# Varying a nanobody against the ribosomal silencing factor RsfS

The target is RsfS from Bacteroidota, a protein that attaches to the large ribosomal subunit and keeps it from joining the small one. The site considered here spans strands, loops and a helical stretch, with aromatic and aliphatic side chains alongside charged ones.

Target sequence: MTAEELSKIIVKGMEDKKASDIVVMDLRGVKNSFTDFFVICSGNSDTQIEAISDSIEETTLKFKEKPFRSEGKTNKQWILMDYINVVAHIFLKDRRKFYGLEELWGDAKITHIES

The binder is a nanobody (VHH) of 118 residues, with the loops CDR1, CDR2 and CDR3 set on a supporting framework.

Starting sequence: QVQLVESGGGLVQAGGSLRLSCAASGFIDDSDYMAWFRRAPGKEREFVAAIIWSLGITFYTDSVKGRFTISRDHAKNTVSLQMNSLRPEDTAVYYCATRPPAGLFKYWGQGTRVTVSA

Predicted complex (target, then binder):
């Protein structure tokens, strides 16, 4: 499965739990980028961001994709799910801009997913 | 202001391991990214790994995933890079750097040299 196909499956998992502000960052054209895609979204509560992460995992598993690793479920602010070529980021809404992830490599192509 | 000093570089055979350390003197903000970059001879500096100082969330460039592990120690004010299964293409000068939110990597160490022989 391509990274681009996997990113769309991750978006589906996000949408199924009503994640907001879903963004796909295409990093393939960025010099010295460290993965192919970021898929980023927000949730309104620590409970919702955990549910979103669980939905992503369930949705990707239907296509035999498992995260290489996941981090942050206990911090209640930012969950990371690393599929190697695609990394999903689920933020508590009020903390997303505080960490500045989207500005880290400014040359990325950004697609906003409309709901 | 933060000063960063790397250590732990050296010569190692392919398949071997090294552990790099970065000692920070000064304040590191909870939202700061602490990172390792590397520069191979004749190439541009490239991202290797990063960690969020407060949360411990980690990032890795694809070529090192599963082989390298970044960690931090708040008590020692240090960031470490455990490098396993080293390959000749990992040969580079490794730099520690810190990035405040919504900014560029602002503070850099002097680098530590890693050479991986066949």
């Amino acid at each position: 499965m391509t990274a681009e196909e996997l990113s769309k499956i991750i978006v589906k998992g996000m949408e199924d739990k009503k994640a907001s502000d879903i963004v796909v960052m295409d990093l393939r054209g960025v010099k010295n980028s460290f993965t192919d895609f970021f898929v980023i979204c927000s949730g309104n509560s620590d409970t919702q961001i955990e549910a979103i992460s669980d939905s992503i995992e369930e949705t990707t598993l239907k296509f035999k994709e498992k995260p290489f690793r996941s981090e942050g479920k206990t911090n209640k602010q930012w969950i990371l799910m690393d599929y190697i070529n695609v990394v999903a980021h689920i933020f508590l809404k009020d903390r997303r801009k505080f960490y500045g992830l989207e500005e880290l490599w400014g040359d990325a192509k950004i697609t906003h997913i409309e709901s | 202001q933060v000063q960063l000093v790397e250590s732990g570089g050296g010569l190692v055979q392919a398949g071997g391991s090294l552990r790099l350390s970065c000692a920070a003197s000064g304040f590191i903000d909870d939202s700061d990214y602490m990172a390792w970059f590397r520069r191979a001879p004749g190439k541009e500096r490239e991202f290797v790994a990063a960690i969020i100082w407060s949360l411990g969330i980690t990032f890795y460039t694809d070529s090192v995933k599963g082989r390298f592990t970044i960690s931090r120690d708040h008590a020692k004010n240090t960031v470490s890079l455990q490098m396993n299964s080293l390959r000749p293409e990992d040969t580079a000068v490794y730099y520690c750097a810190t990035r405040p939110p919504a900014g560029l990597f602002k503070y850099w160490g002097q680098g530590t040299r890693v050479t991986v022989s066949a």

All structures and binding outcomes here are computed, not measured in a laboratory. Numbering runs sequentially along each chain and follows no antibody scheme. Each mutant is compared with the reference, meaning the best design so far, which is at first the starting sequence.

## 1. S54W and R99K

Problem: The binder's S54, in CDR2, grazes target Y99. Its R99, in CDR3, hydrogen-bonds to the backbone of target G100 and rests on target L104. Do S54W and R99K together help or hurt predicted binding?

Solution: They hurt it badly, leaving no reliable bound structure. Tryptophan may be too bulky, or lysine may fail to reproduce arginine's hydrogen bonding; the pair cannot separate these causes.

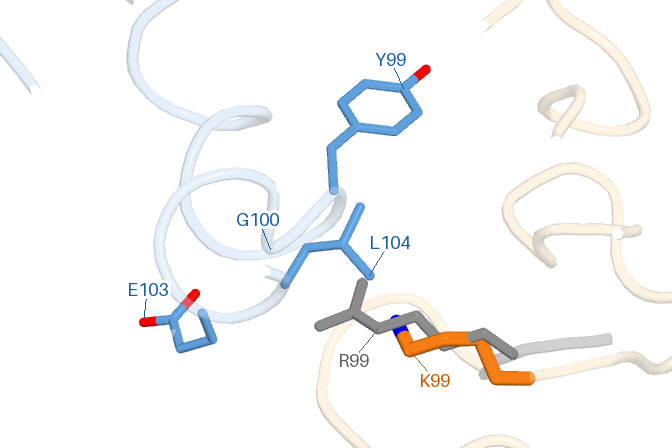
R99K beside target Y99, G100, E103 and L104, with the old side chain gray, the new one orange and target residues blue. In every panel, a dashed line is a polar contact in that particular model; a bond that most other predictions lack is treated as absent in the text.

## 2. S31A and S54G

Problem: The binder's S31, in CDR1, lies against target F98, while its S54 brushes target Y99. Is the mutant with S31A and S54G predicted to be a stronger or weaker binder than the reference?

Solution: Much weaker, and its placement on the target is uncertain. Both mutations remove a hydroxyl, and glycine adds flexibility, so the loops may hold their shapes less well.

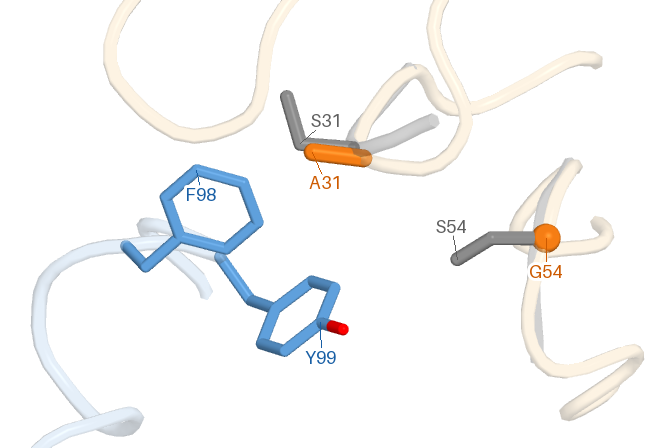
S31A and S54G near target F98 and Y99, overlaid on the reference pose.

## 3. I52Y and F59Y

Problem: In CDR2, I52 contacts target W78 and Y99, and F59 sits among target F34, W78, L80, H89 and L101. With I52Y and F59Y, is modelled binding increased, decreased or unchanged?

Solution: Greatly decreased, with no convincing complex. This largely nonpolar surface may lack room for a ring at 52 or a partner for a buried hydroxyl at 59.

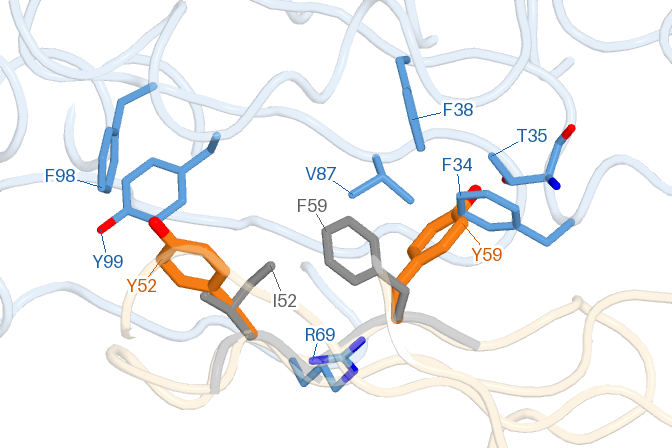
I52Y and F59Y on the reference pose, with target F34, F38, R69, F98 and Y99.

## 4. Y33L and L55I

Problem: Y33, in CDR1, leans on target Y99 and hydrogen-bonds to its backbone. L55, in CDR2, meets target N75, Q77, W78 and Y99. What happens to predicted affinity with Y33L and L55I?

Solution: It falls sharply, and no dependable pose emerges. Leucine cannot supply tyrosine's hydrogen bond, and isoleucine branches closer to the backbone than leucine, so either mutation could disturb the fit.

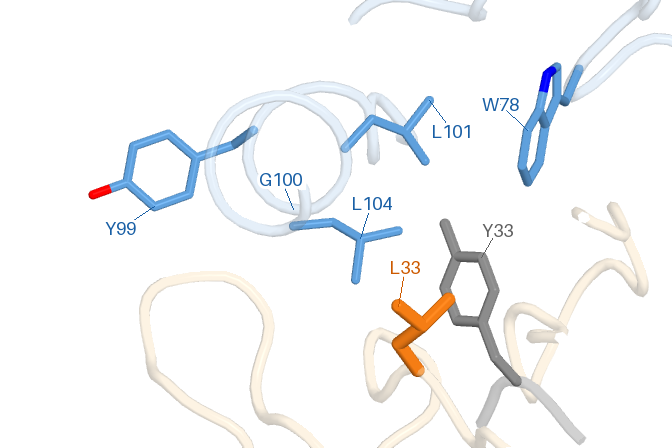
Y33L with target W78, Y99, G100, L101 and L104.

## 5. S31T and R99G

Problem: Binder S31 touches target F98, and binder R99 engages target G100 and L104. Are S31T and R99G expected to compromise recognition?

Solution: Yes, severely; the binder cannot be placed with confidence. Losing the whole arginine side chain is a plausible cause, although this mutant does not isolate it.

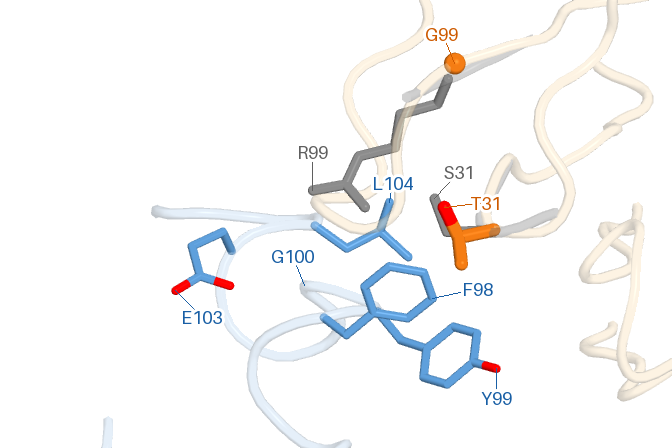
S31T and R99G on the reference pose, near target F98, G100 and L104.

## 6. Y33R

Problem: Binder Y33 holds target Y99 through both packing and a bond to its backbone. Does Y33R make the modelled binder stick better?

Solution: No, predicted binding is far worse, without a trustworthy pose. Arginine can donate hydrogen bonds, but its charge is probably unwelcome among the target's nearby hydrophobic residues.

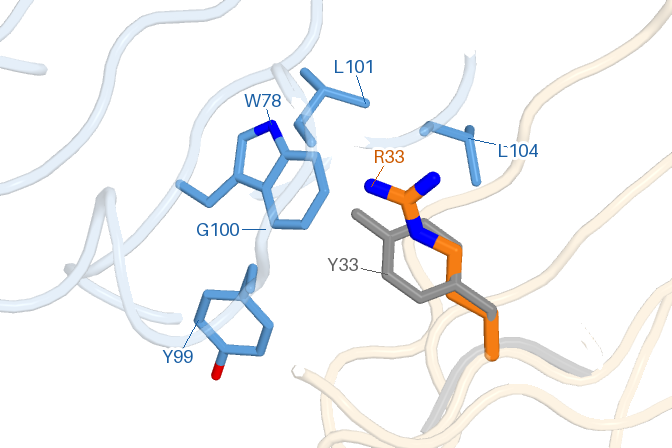
Y33R overlaid on the reference pose, with target W78, Y99, L101 and L104.

## 7. I52T and P101L

Problem: Binder I52 rests against target W78 and Y99, and P101, in CDR3, only skims target F98. Do I52T and P101L help or hurt computed binding?

Solution: They hurt it greatly, and the complex is unresolved. Threonine may be too polar for the aromatic patch, or replacing proline may loosen CDR3.

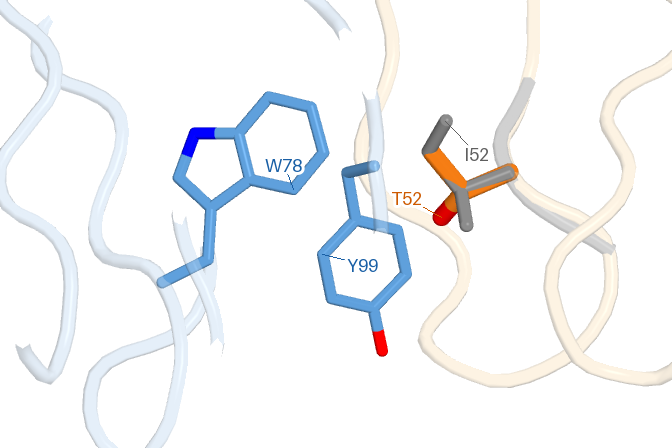
I52T on the reference pose, beside target W78 and Y99.

## 8. I52V

Problem: I52V trims one carbon from the binder side chain that lies against target W78 and Y99. Is this mutant predicted to be stronger or weaker than the reference?

Solution: Stronger, and it becomes the reference. V52 keeps both aromatic partners, so the contacts alone do not explain the gain. The shorter, still nonpolar side chain may simply fit more comfortably.

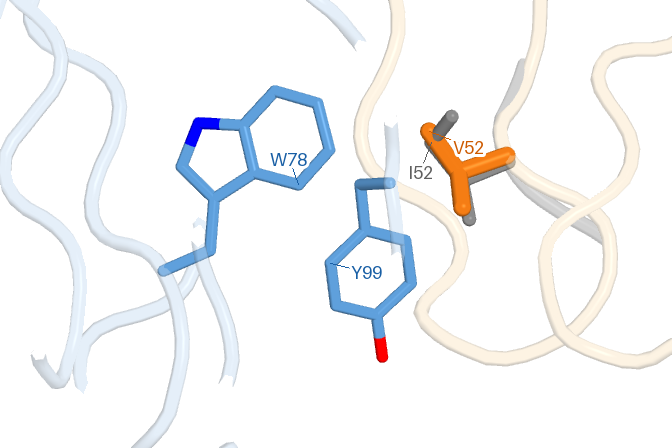
I52V beside target W78 and Y99.

## 9. Y33M

Problem: In the new reference, binder Y33 touches target W78 and bonds to the backbone of target Y99. Does Y33M leave predicted binding increased, decreased or unchanged?

Solution: Decreased by a wide margin, with no credible pose. Methionine offers neither ring nor hydroxyl, and in this background nothing appears to compensate.

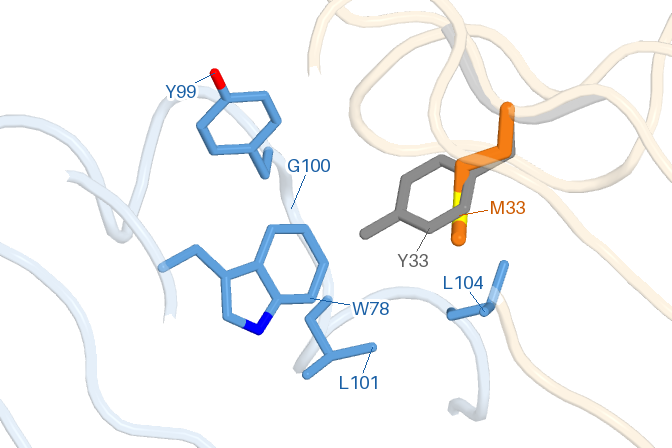
Y33M laid over the reference pose, with target W78, Y99, G100 and L104.

## 10. S31V

Problem: The binder's small, polar S31 sits against target F98. What happens to expected affinity when S31V is introduced?

Solution: It falls. V31 contacts target Y99 instead, and the neighboring binder residue D30 also loses its contact with F98. The branched side chain may shift CDR1 away from that ring.

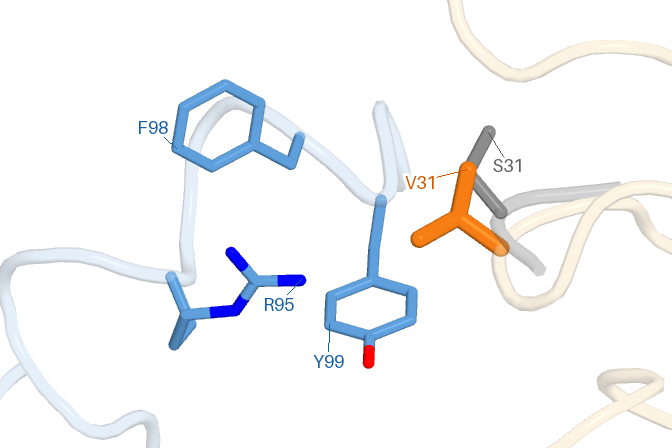
S31V with target R95, F98 and Y99.

## 11. Y33M and L104Q

Problem: Binder Y33 engages target W78 and Y99, whereas the binder's own L104, in CDR3, has no lasting target contact. Do Y33M and L104Q compromise predicted recognition?

Solution: No, it improves, and both mutations join I52V in the reference. M33 nestles against target F34 and L104, and Q104 hydrogen-bonds to the backbone of target E103 and L104. Binder S31 also gains contact with target Y99, and binder F37 with target N32. Since Y33M alone fares badly, L104Q makes the difference here, perhaps by anchoring CDR3 so that methionine can settle. Its effect without Y33M is untested.

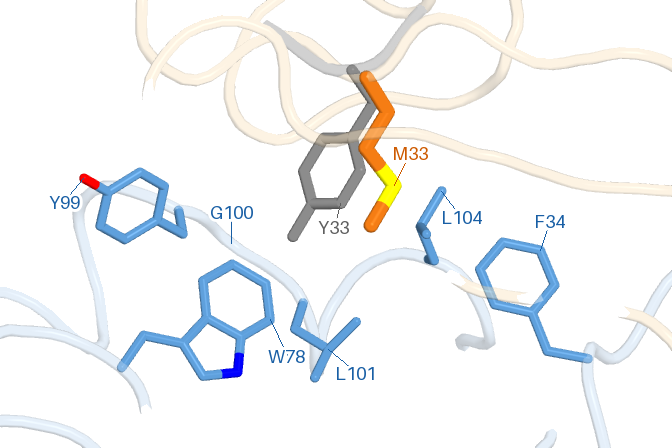
Y33M among target F34, W78, Y99 and L104.

## 12. S31T and T58S

Problem: Binder S31 now touches target F98 and Y99. T58, in CDR2, hydrogen-bonds to target R69 and E71 through its backbone and side chain. Are S31T and T58S predicted to make the binder stick better?

Solution: No, modelled binding stays roughly level, and the reference is kept. S58 preserves the bonds, presumably because it retains a hydroxyl, while T31 has no steady partner. Binder D62 gains a bond to target T35. That may offset what binder M33, R99 and Q104 lose with target F34, G100 and L104, respectively.

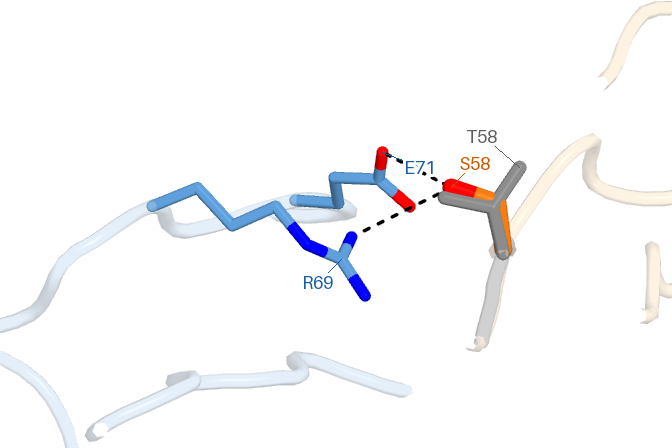
T58S with target R69 and E71.

## 13. R99S

Problem: Binder R99 bonds to the backbone of target Y99 and G100 and lies along target L104. Does R99S help or hurt predicted binding?

Solution: It hurts considerably. S99 makes only glancing contact with target L104, and binder M33, I57 and F59 lose touch with target F34, E71 and F38, respectively. Serine is probably too short to reach the target backbone, and the wider losses suggest that arginine steadies the whole interface.

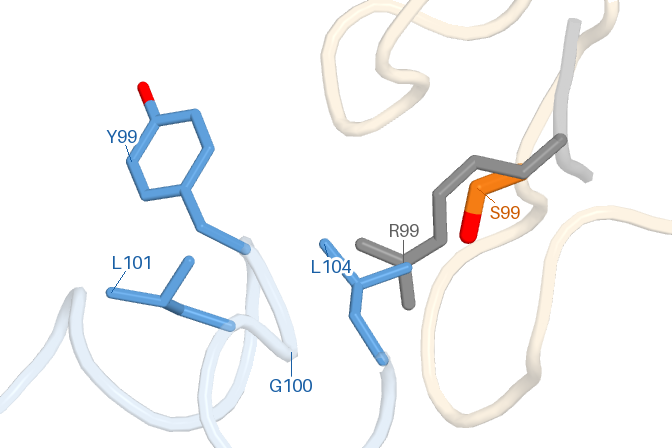
R99S with target Y99, G100, L101 and L104.

## 14. V52A

Problem: Binder V52 presses on target W78 and Y99. Is the V52A mutant a stronger or weaker binder in the prediction?

Solution: Far weaker, with no well-defined pose. Alanine probably leaves a gap beside the rings. Given valine's earlier advantage over isoleucine, this position seems to have a narrow preference for size.

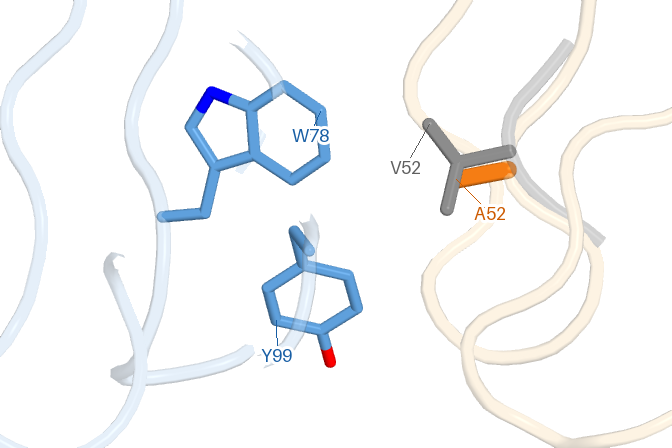
V52A beside target W78 and Y99.

## 15. V52I and F105H

Problem: Binder V52 contacts target W78 and Y99, and F105, in CDR3, contacts target L104. Is computed binding increased, decreased or unchanged by V52I with F105H?

Solution: Strongly decreased, and the binder's position becomes uncertain. Isoleucine is the less favored residue in mutant 8, and the more polar histidine may suit a leucine partner poorly. Their shares of the loss are unknown.

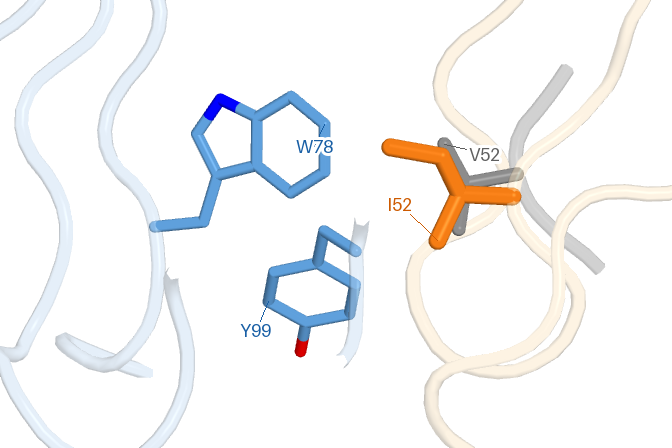
V52I beside target W78 and Y99.

## 16. S31D and R99Y

Problem: Binder S31 meets target F98 and Y99, while binder R99 reaches target L104 and the backbone of Y99 and G100. What happens to modelled affinity with S31D and R99Y?

Solution: It drops steeply, leaving no reliable complex. Aspartate would put a charge beside aromatic rings, and a rigid tyrosine is unlikely to copy arginine's bonds. Either could be responsible.

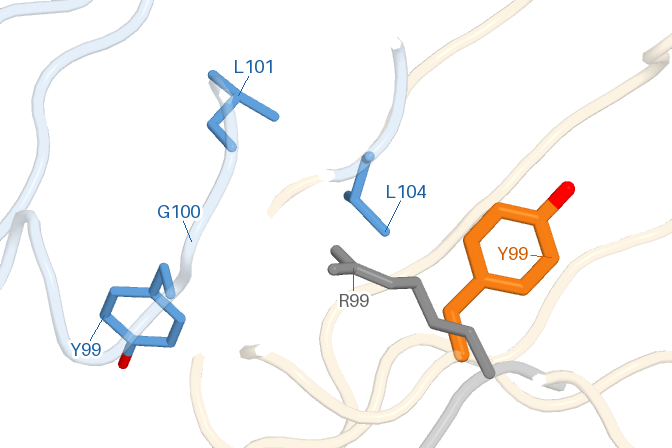
R99Y with target Y99, G100, L101 and L104.

## 17. F59L and G103M

Problem: Binder F59 is surrounded by target F34, F38, W78, L80, H89 and L101, and G103, in CDR3, grazes target L104. Do F59L and G103M compromise predicted recognition?

Solution: No, it improves, and both are carried forward. L59 only brushes target F38, R69, L80, H89, L101 and W105, and M103 just reaches target L104. Framework residues T61 and D62 gain hydrogen bonds to the backbone of target F34, with T61 also resting on that residue. Meanwhile binder M33, F37 and Q104 lose their links to target F34, N32 and L104, respectively. A smaller residue at 59 might let the framework sit closer, but neither mutation is tested alone.

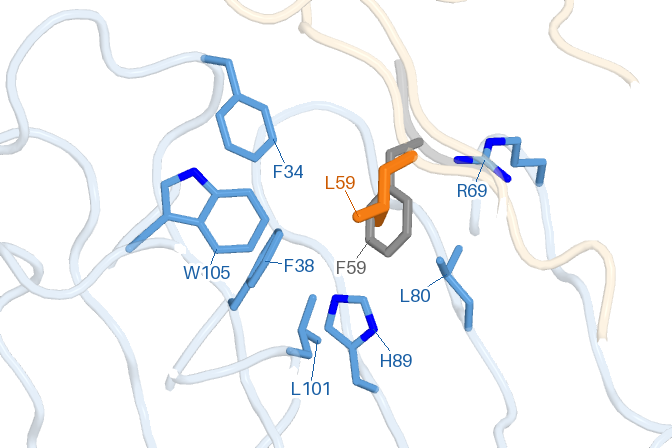
F59L among target F34, F38, L80, H89, L101 and W105.

## 18. T58Y and A102N

Problem: Binder T58 bonds to target R69 and E71, and A102, in CDR3, lightly touches target Y99, G100 and E103. Are T58Y and A102N expected to make the binder stick better?

Solution: No, predicted binding is much worse, with no convincing pose. Tyrosine holds its hydroxyl much farther out than threonine or serine and may disrupt the bonds, while asparagine could crowd CDR3.

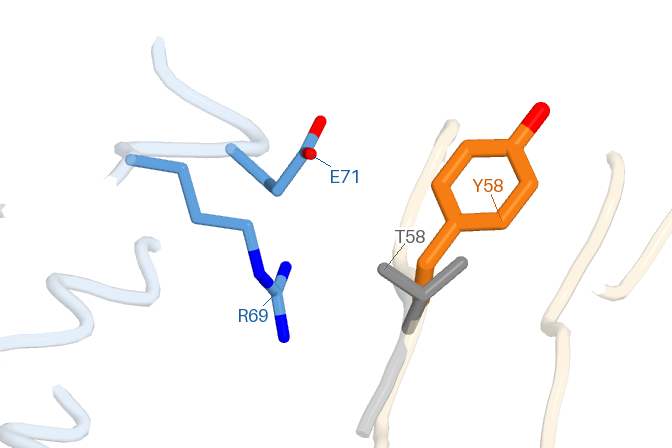
T58Y with target R69 and E71.

## 19. L55V and L59Q

Problem: Binder L55 lies against target N75, Q77, W78 and Y99, and binder L59 loosely faces a patch including target F38, L80 and L101. Do L55V and L59Q help or hurt modelled binding?

Solution: They hurt it severely, and no bound arrangement is dependable. Valine may fall short of leucine's partners, or glutamine may bury a polar amide in oily surroundings.

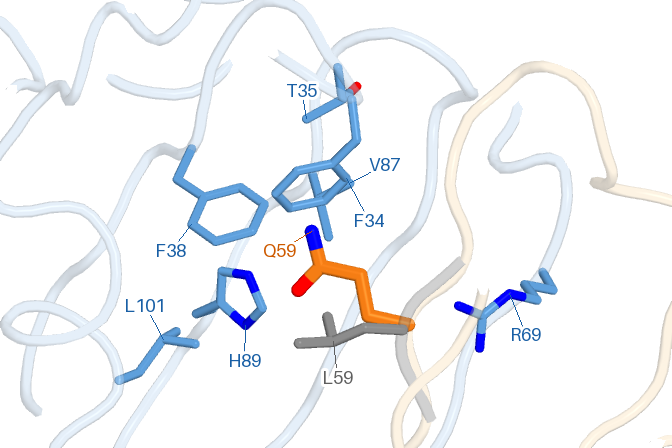
L59Q on the reference pose, with target F34, F38, R69, H89 and L101.

## The resulting design and what RsfS favors

The best design is mutant 17, which carries Y33M, I52V, F59L, G103M and L104Q. It is predicted to bind far better than the start, and its interface is modelled with confidence.

Final sequence: QVQLVESGGGLVQAGGSLRLSCAASGFIDDSDMMAWFRRAPGKEREFVAAIVWSLGITLYTDSVKGRFTISRDHAKNTVSLQMNSLRPEDTAVYYCATRPPAMQFKYWGQGTRVTVSA

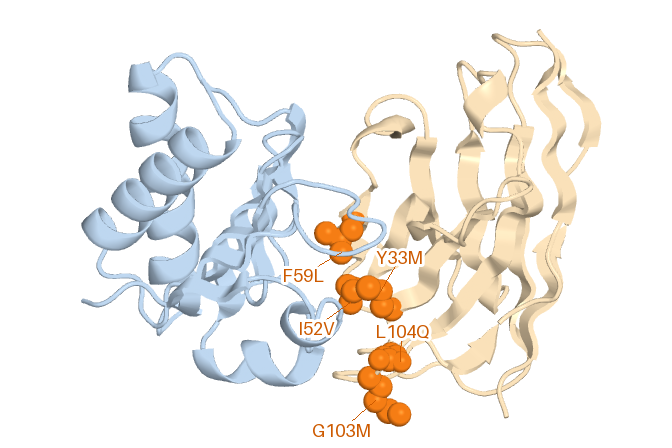
The whole final complex, with the target pale blue, the binder pale orange and side chains that differ from the start as orange spheres.

The predictions favor nonpolar side chains of well-matched size in CDR2. Binder V52, L55 and I57 gather around target W78, and valine is the best residue tried at 52. Position 58 suits a small hydroxyl-bearing residue that bonds to target R69 and E71. Leucine at 59 is favored together with methionine at 103.

In CDR3, the predictions favor arginine at 99, which reaches the backbone of target Y99 and G100, and keep F105 against target L104. In CDR1, serine suits position 31, and methionine at 33 is favored only alongside binder Q104.

The framework also carries part of the modelled interface, although no mutant tests it. Binder E44 and K65 form salt bridges with target K31 and D82, respectively, and binder F47, T61 and D62 hold target F34.

The predictions argue against shrinking binder position 52 to alanine, shortening R99 to serine, placing valine at 31 or arginine at 33. Paired mutations also suggest, less firmly, avoiding added polarity at 52, 59 and 105 and large rings at 52, 54 and 58.